A nanobody against a DUF960 family protein

An aspartate in an acidic loop was the most distinctive residue of this site, meeting both a leucine and an arginine of the starting nanobody. It belonged to our target, a DUF960 family protein from Bacillota. All the structures and binding changes here came from computer prediction, and none was measured at the bench.

The target sequence: MEYKFNGSRYVTRGISLGIPSALVMYLWGIIEERKKNKGVPMDYLQIFKLKSERKNRKRNLIITLSQEQPPYEEVHIISKFSDITEKIYVIDDIDHVTMLLPEEY

The starting nanobody: QVQLVESGGGLVQAGGSLRLSCAASGSISNTILTGWYRQAPGKQRELVATITRGGAEIYADSVKGRFTISRDNAKNTVYLQMNSLKPEDTAVYYCRHLDPEGHRLEPYWGQGTQVTVSS

Co-folded model of the target and the binder:
Amino acid sequence: MEYKFNGSRYVTRGISLGIPSALVMYLWGIIEERKKNKGVPMDYLQIFKLKSERKNRKRNLIITLSQEQPPYEEVHIISKFSDITEKIYVIDDIDHVTMLLPEEY
Amino acid sequence: QVQLVESGGGLVQAGGSLRLSCAASGSISNTILTGWYRQAPGKQRELVATITRGGAEIYADSVKGRFTISRDNAKNTVYLQMNSLKPEDTAVYYCRHLDPEGHRLEPYWGQGTQVTVSS
Repeated sequence: MEYKFNGSRYVTRGISLGIPSALVMYLWGIIEERKKNKGVPMDYLQIFKLKSERKNRKRNLIITLSQEQPPYEEVHIISKFSDITEKIYVIDDIDHVTMLLPEEY
Repeated sequence: QVQLVESGGGLVQAGGSLRLSCAASGSISNTILTGWYRQAPGKQRELVATITRGGAEIYADSVKGRFTISRDNAKNTVYLQMNSLKPEDTAVYYCRHLDPEGHRLEPYWGQGTQVTVSS
């Protein structure tokens, strides 16, 4: 089965309460760009790892998007963003796409 | 192979309540998420509510505050409690399960349970 992530977008209460809305929008944007990569099919579960890093007095947010089958990983960096350490899941269920926290999975 | 059976539909007056059940013939303990969907005549199927294994609930805006989804693993059943029903809730209601391998368990889409809300 091919997972297209084309359904209506939903977020859980954990995402709404715990993740800045601008960052949620950015993560959705990463999903939209990921959908364009025809060379590596999407798994039904997409995993974001968010980690803040301080280097040379500059604060960057490192966003890693990954999946298990087939293995795939890409990295995005946002300069001067709030300190965040989170793991976020995005699940495709054909008619809807849900962003949620791992404890909500 | 696990089979799903929807039940609990019927005819009800506006303002009334119904409780839908989605019963599985086998264990649903590893089901990641269950979604309730509905389809009115001449319209596309739409999401109504979802519950995850971890208990997170998602609702379409049109049903928030009126519908409640719940899950009973001991009975292998997911429920949709529908309160304050409106004529626009009239539709055939379906459930679907998603497992950890990305497979979907669903009743035959031509079945479901009919809900009719009269004014």

That aspartate was the target's D93, flanked along the binding surface by D95, a strand carrying Y10, and the terminal E104 and Y105. Numbering runs sequentially along each chain, without an antibody scheme. Each round changed nanobody residues in the best design so far, the template.

We began with G54N+R96S. In CDR2, G54 had made a backbone hydrogen bond with the target's Y105, while R96 in CDR3 had formed salt bridges to D93 and D95. The variant was expected to be a much weaker binder, and it had no reliable pose. Removing a positive charge from between two aspartates was a plausible cause, although the two changes could not be separated.

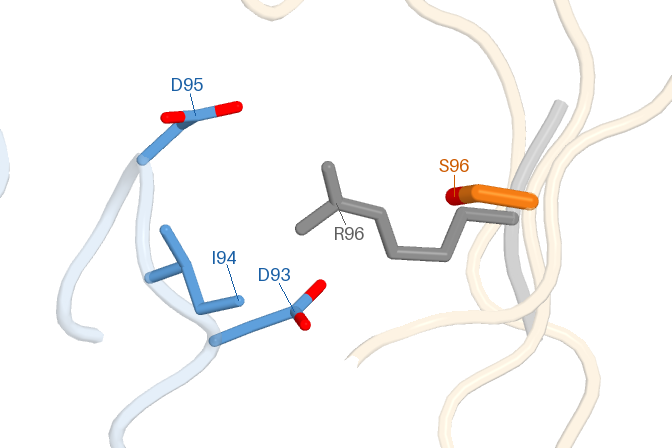
R96S is laid onto the template's pose, with the old side chain gray, the new one orange and the target's D93, I94 and D95 blue. Here and below, any dashes link polar atoms that lie close in one sampled model; the text goes by what most predictions agree on, which may be fewer bonds.

Next came L33F+I58V. L33 in CDR1 had rested against the target's D93, and I58 in CDR2 against its Y10, T12 and T98. The prediction was for a far weaker binder, again without a dependable placement. The phenylalanine may have crowded the acidic loop, the valine may have fallen short of the strands, or both.

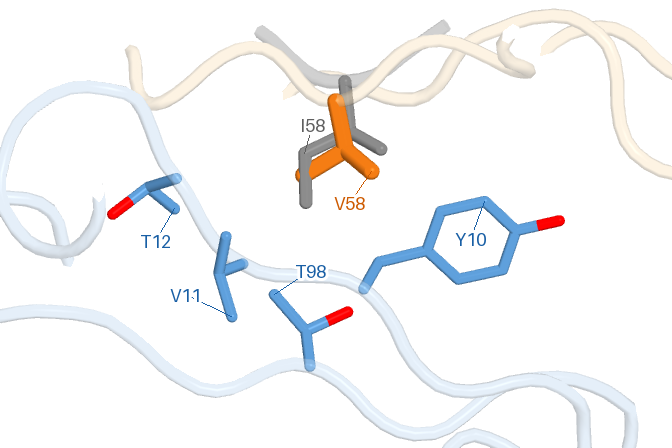
I58V is shown with the target's Y10, V11, T12 and T98.

Round three tried N30G+Y59W. N30 in CDR1 had no lasting contact with the target, and Y59 in CDR2 only grazed its Y10. This pair was expected to make a stronger binder and became the template. G30 still stood apart and W59 still only brushed Y10, so the contacts did not explain the gain.

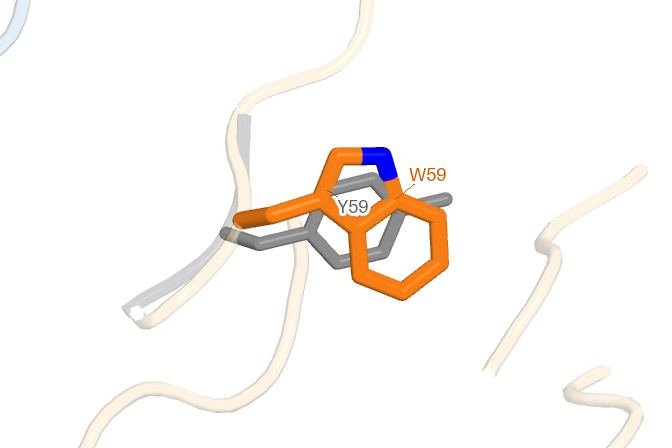
Y59W is shown with no target residue near enough to draw.

Then W59Y restored the tyrosine at that glancing contact with the target's Y10, leaving G30 in place. A much weaker binder was expected, and no trustworthy pose emerged. The tryptophan therefore seemed important in this background, perhaps through the nanobody's own conformation.

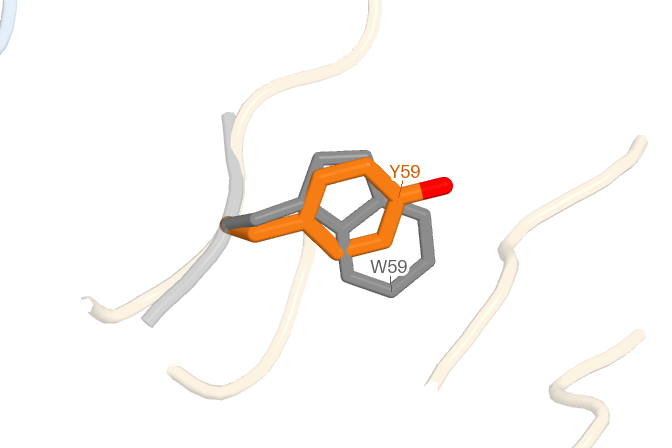
W59Y is shown with no target residue in drawing range.

Round five was H103G, in CDR3. The histidine had hydrogen-bonded to the target's D43 and lain against D43, E68 and Q69. The variant was expected to be a comparable binder, so the template stayed. Glycine merely skimmed the target's D43, Y44 and Q69, suggesting that the histidine's contacts had been worth little overall.

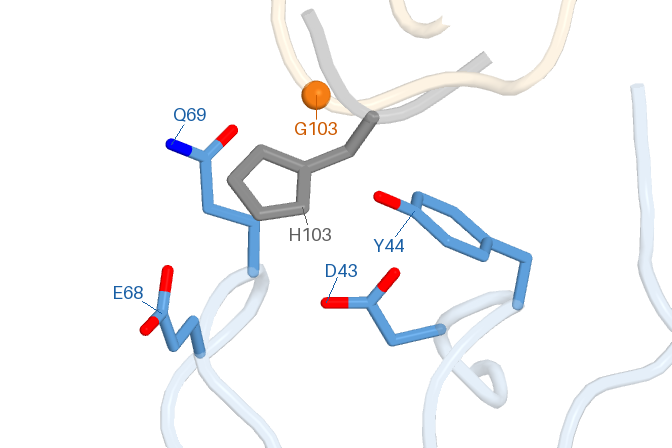
H103G is shown beside the target's D43, Y44, E68 and Q69.

With I58Y we returned to the isoleucine lying across the target's Y10, T12 and T98. The result was expected to be a far weaker binder and could not be placed with confidence. A large, rigid ring with a polar tip probably fitted badly where a compact aliphatic group had sat.

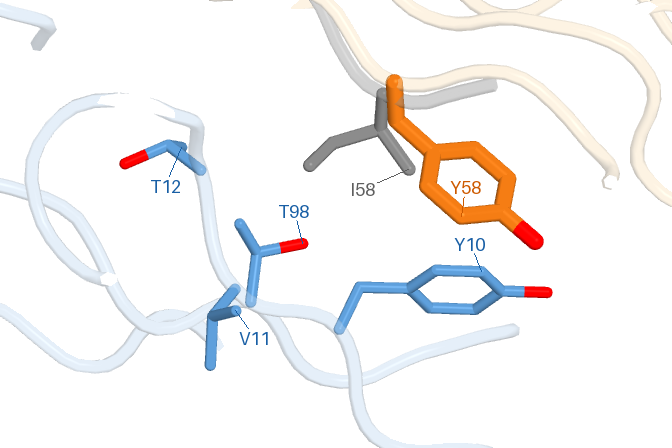
I58Y is overlaid on the template's pose near the target's Y10, V11, T12 and T98.

Round seven combined H103G+R104N in CDR3. H103 had touched the target's D43, E68 and Q69, while R104 had only brushed M1 and Y3. Together they were expected to give a much weaker binder, with no settled pose. Since H103G alone had been tolerated, suspicion fell on R104N or on the combination. Losing a positive charge near an acidic target might have mattered.

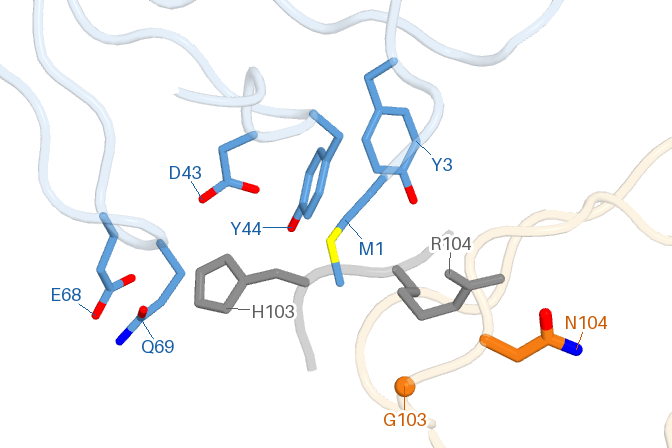
H103G+R104N is laid onto the template's pose with the target's M1, Y3, D43, Y44, E68 and Q69.

In CDR2 came T52S+A56E. T52 had hydrogen-bonded to the backbone of the target's E104, and A56 had nestled against T12 and E104. Here the expectation was a far weaker binder, whose position was uncertain. A glutamate next to the target's own glutamates could have been both bulky and repulsive, though the loss of the threonine's methyl group might also have contributed.

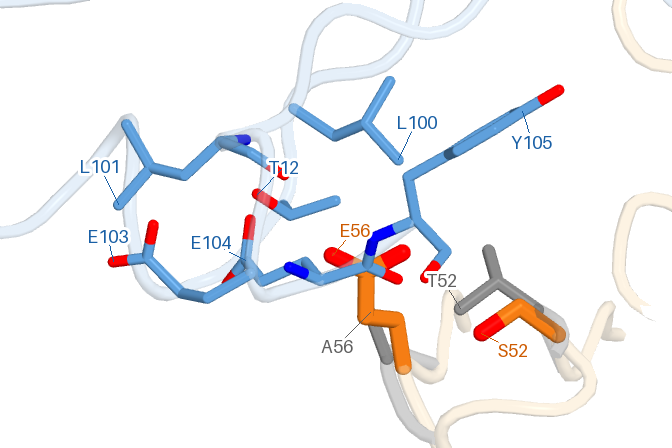
T52S+A56E is overlaid on the template's pose with the target's T12, L100, L101, E103, E104 and Y105.

Round nine made D99I, at a CDR3 residue that had no steady contact with the target. It was expected to be a stronger binder and was carried forward. The isoleucine made no steady contact either, but the nanobody's R45 gained a salt bridge to the target's D95. Its Y37 traded a hydrogen bond to the target's H96 for packing, and its H103 left E68. Shedding a negative charge may have eased the approach to an acidic surface, or the loop may have been reshaped.

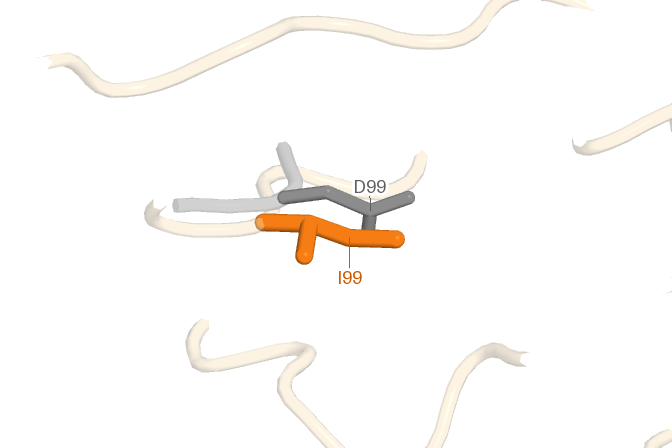
D99I is shown with no target residue close enough to appear.

Next was G54R. In this template, the glycine's backbone had bonded to that of the target's E104. The variant was expected to be about as strong a binder and was not kept. Arginine lay against the target's E104 and Y105 and hydrogen-bonded to the Y105 backbone, while the nanobody's A56 lost touch with T12. The gains and losses apparently balanced.

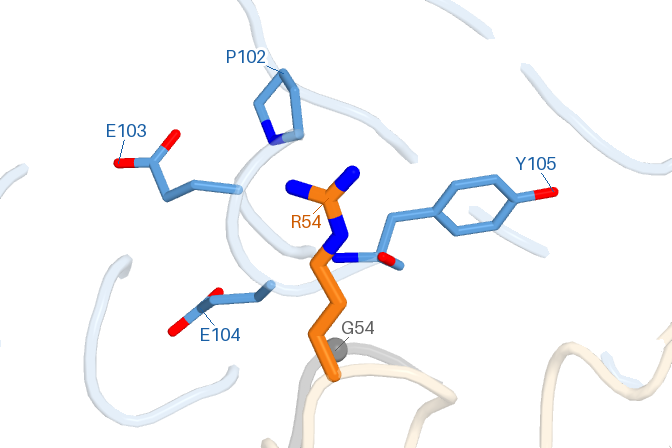
G54R is shown with the target's P102, E103, E104 and Y105.

Round eleven took I58V alone, shortening the side chain that had spanned the target's Y10, T12 and T98. This was expected to be a weaker binder. Valine reached only Y10, and the nanobody also lost its Y37 packing on the target's H96 and its G54 bond to E104. Being one carbon shorter seemed to loosen the fit beyond the position itself.

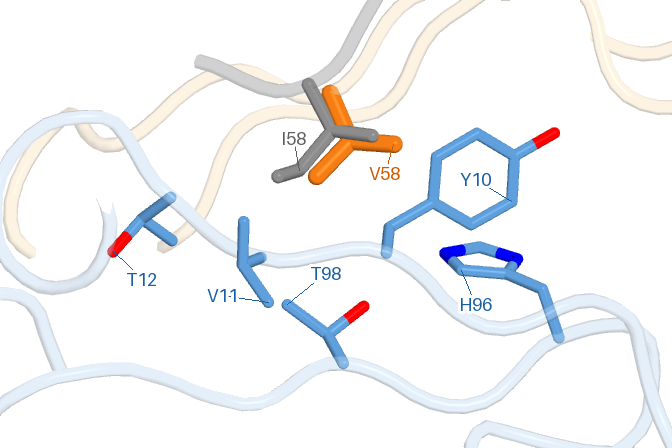
I58V is shown against the target's Y10, V11, T12, H96 and T98.

Then came I32E+L98F. I32 in CDR1 had leaned on the target's Y105, and L98 in CDR3 on its D93. The pair was expected to yield a much weaker binder, and no convincing pose was found. One change put negative charge near the target's acidic end and the other put a ring against its loop, so either could have been responsible.

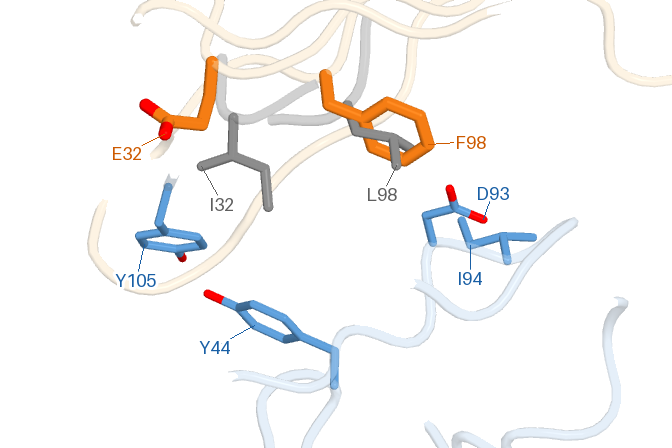
I32E+L98F is laid onto the template's pose with the target's Y44, D93, I94 and Y105.

Round thirteen was L33T, where leucine had packed against the target's D93. A stronger binder was expected, and this became the template. Threonine kept the packing and added a hydrogen bond to D93, probably suiting a carboxylate better than a purely hydrocarbon side chain had. The nanobody's Y37 gave up the target's H96 and bonded to D95, which R45 released. Its G54 bond moved from E104 to Y105, and its L98 reached I94.

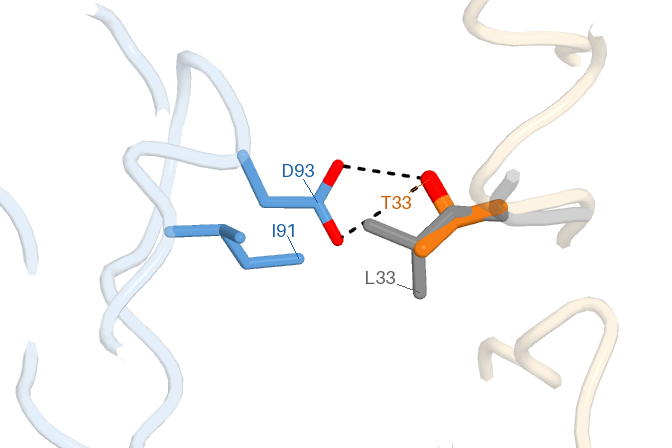
L33T is shown with the target's I91 and D93.

G54Y followed, replacing the glycine whose backbone had bonded to the target's Y105. It was expected to be a far weaker binder. Tyrosine packed on the target's E104 but made no bond to Y105. The nanobody's Y37 lost its bond to D95, although its P107 gained contact with I94. Because arginine had been tolerated earlier, size alone was an unlikely explanation, and the stiff, uncharged ring may have adapted less well to this acidic corner.

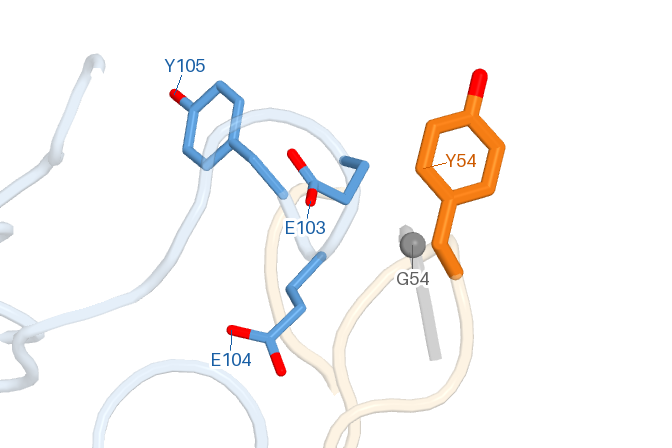
G54Y is shown with the target's E103, E104 and Y105.

Round fifteen tried W59Y on the current template, where the tryptophan still only grazed the target's Y10. This time an equally strong binder, more or less, was expected, and W59 stayed. Tyrosine made the same faint contact. The intervening D99I and L33T may have made the complex less dependent on this position.

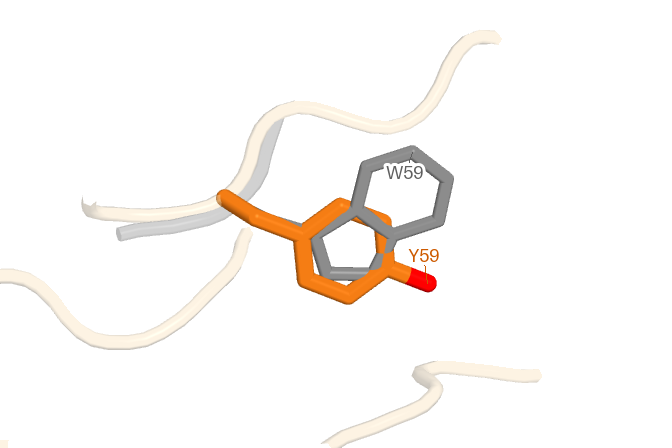
W59Y is shown with no target residue near enough to include.

Round sixteen was I58L, again at the residue covering the target's Y10, T12 and T98. The variant was expected to be a similar binder, leaving the template unchanged. Leucine held Y10 and T98 but not T12. The nanobody's I32 gained contact with the target's I91, while T33 lost its packing and R96 its salt bridge at D93. An aliphatic group of the same size seemed to preserve enough of the fit.

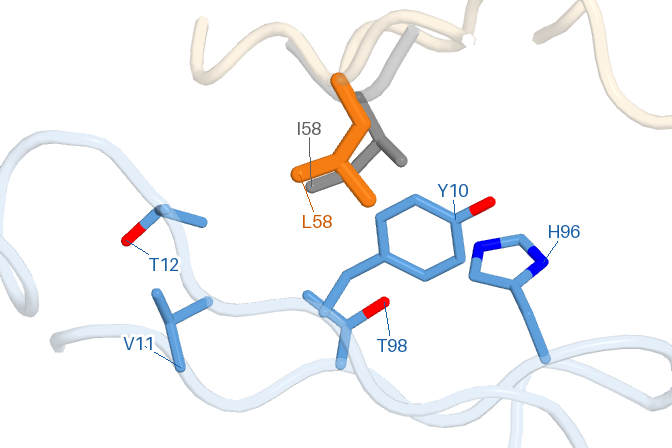
I58L is shown with the target's Y10, V11, T12, H96 and T98.

The best design thus carried N30G+L33T+Y59W+D99I. It was expected to be a much stronger binder than the start, with a moderately confident predicted interface.

Its sequence: QVQLVESGGGLVQAGGSLRLSCAASGSISGTITTGWYRQAPGKQRELVATITRGGAEIWADSVKGRFTISRDNAKNTVYLQMNSLKPEDTAVYYCRHLIPEGHRLEPYWGQGTQVTVSS

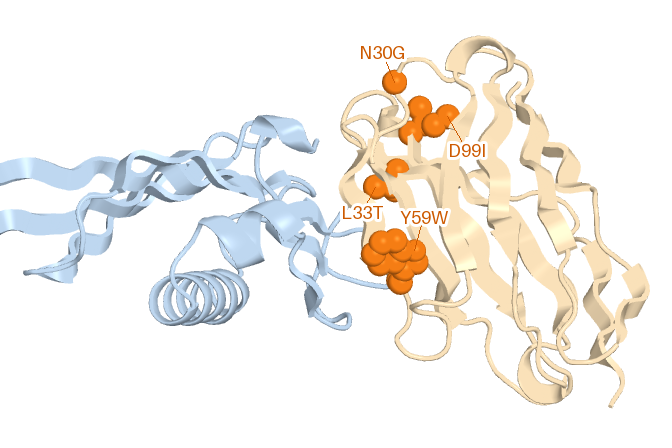
The final complex is shown with the target pale blue, the nanobody pale orange and the side chains that differ from the start as orange spheres.

What, then, did this target want? At its D93 and D95, the predictions favored polar partners, with the nanobody's T33 and Y37 offering hydrogen bonds and R96 a positive charge, though only the threonine was tested alone. Over the target's Y10 and T98, they favored isoleucine or leucine at nanobody position 58, with L47 alongside, and disfavored both the shorter valine and the larger tyrosine. At the target's E104 and Y105, the favored arrangement had the nanobody's T52 and G54 bonding to backbone and its A56 and I32 packing close by. Arginine was acceptable at 54, but tyrosine was not.

Further out, the predictions favored isoleucine over aspartate at nanobody position 99, cared little about losing H103 alone, and valued W59 in only one of the two backgrounds tested. Variants that added an acid or removed an arginine fared badly, always as paired changes, so avoiding extra negative charge remained a sensible but tentative lesson.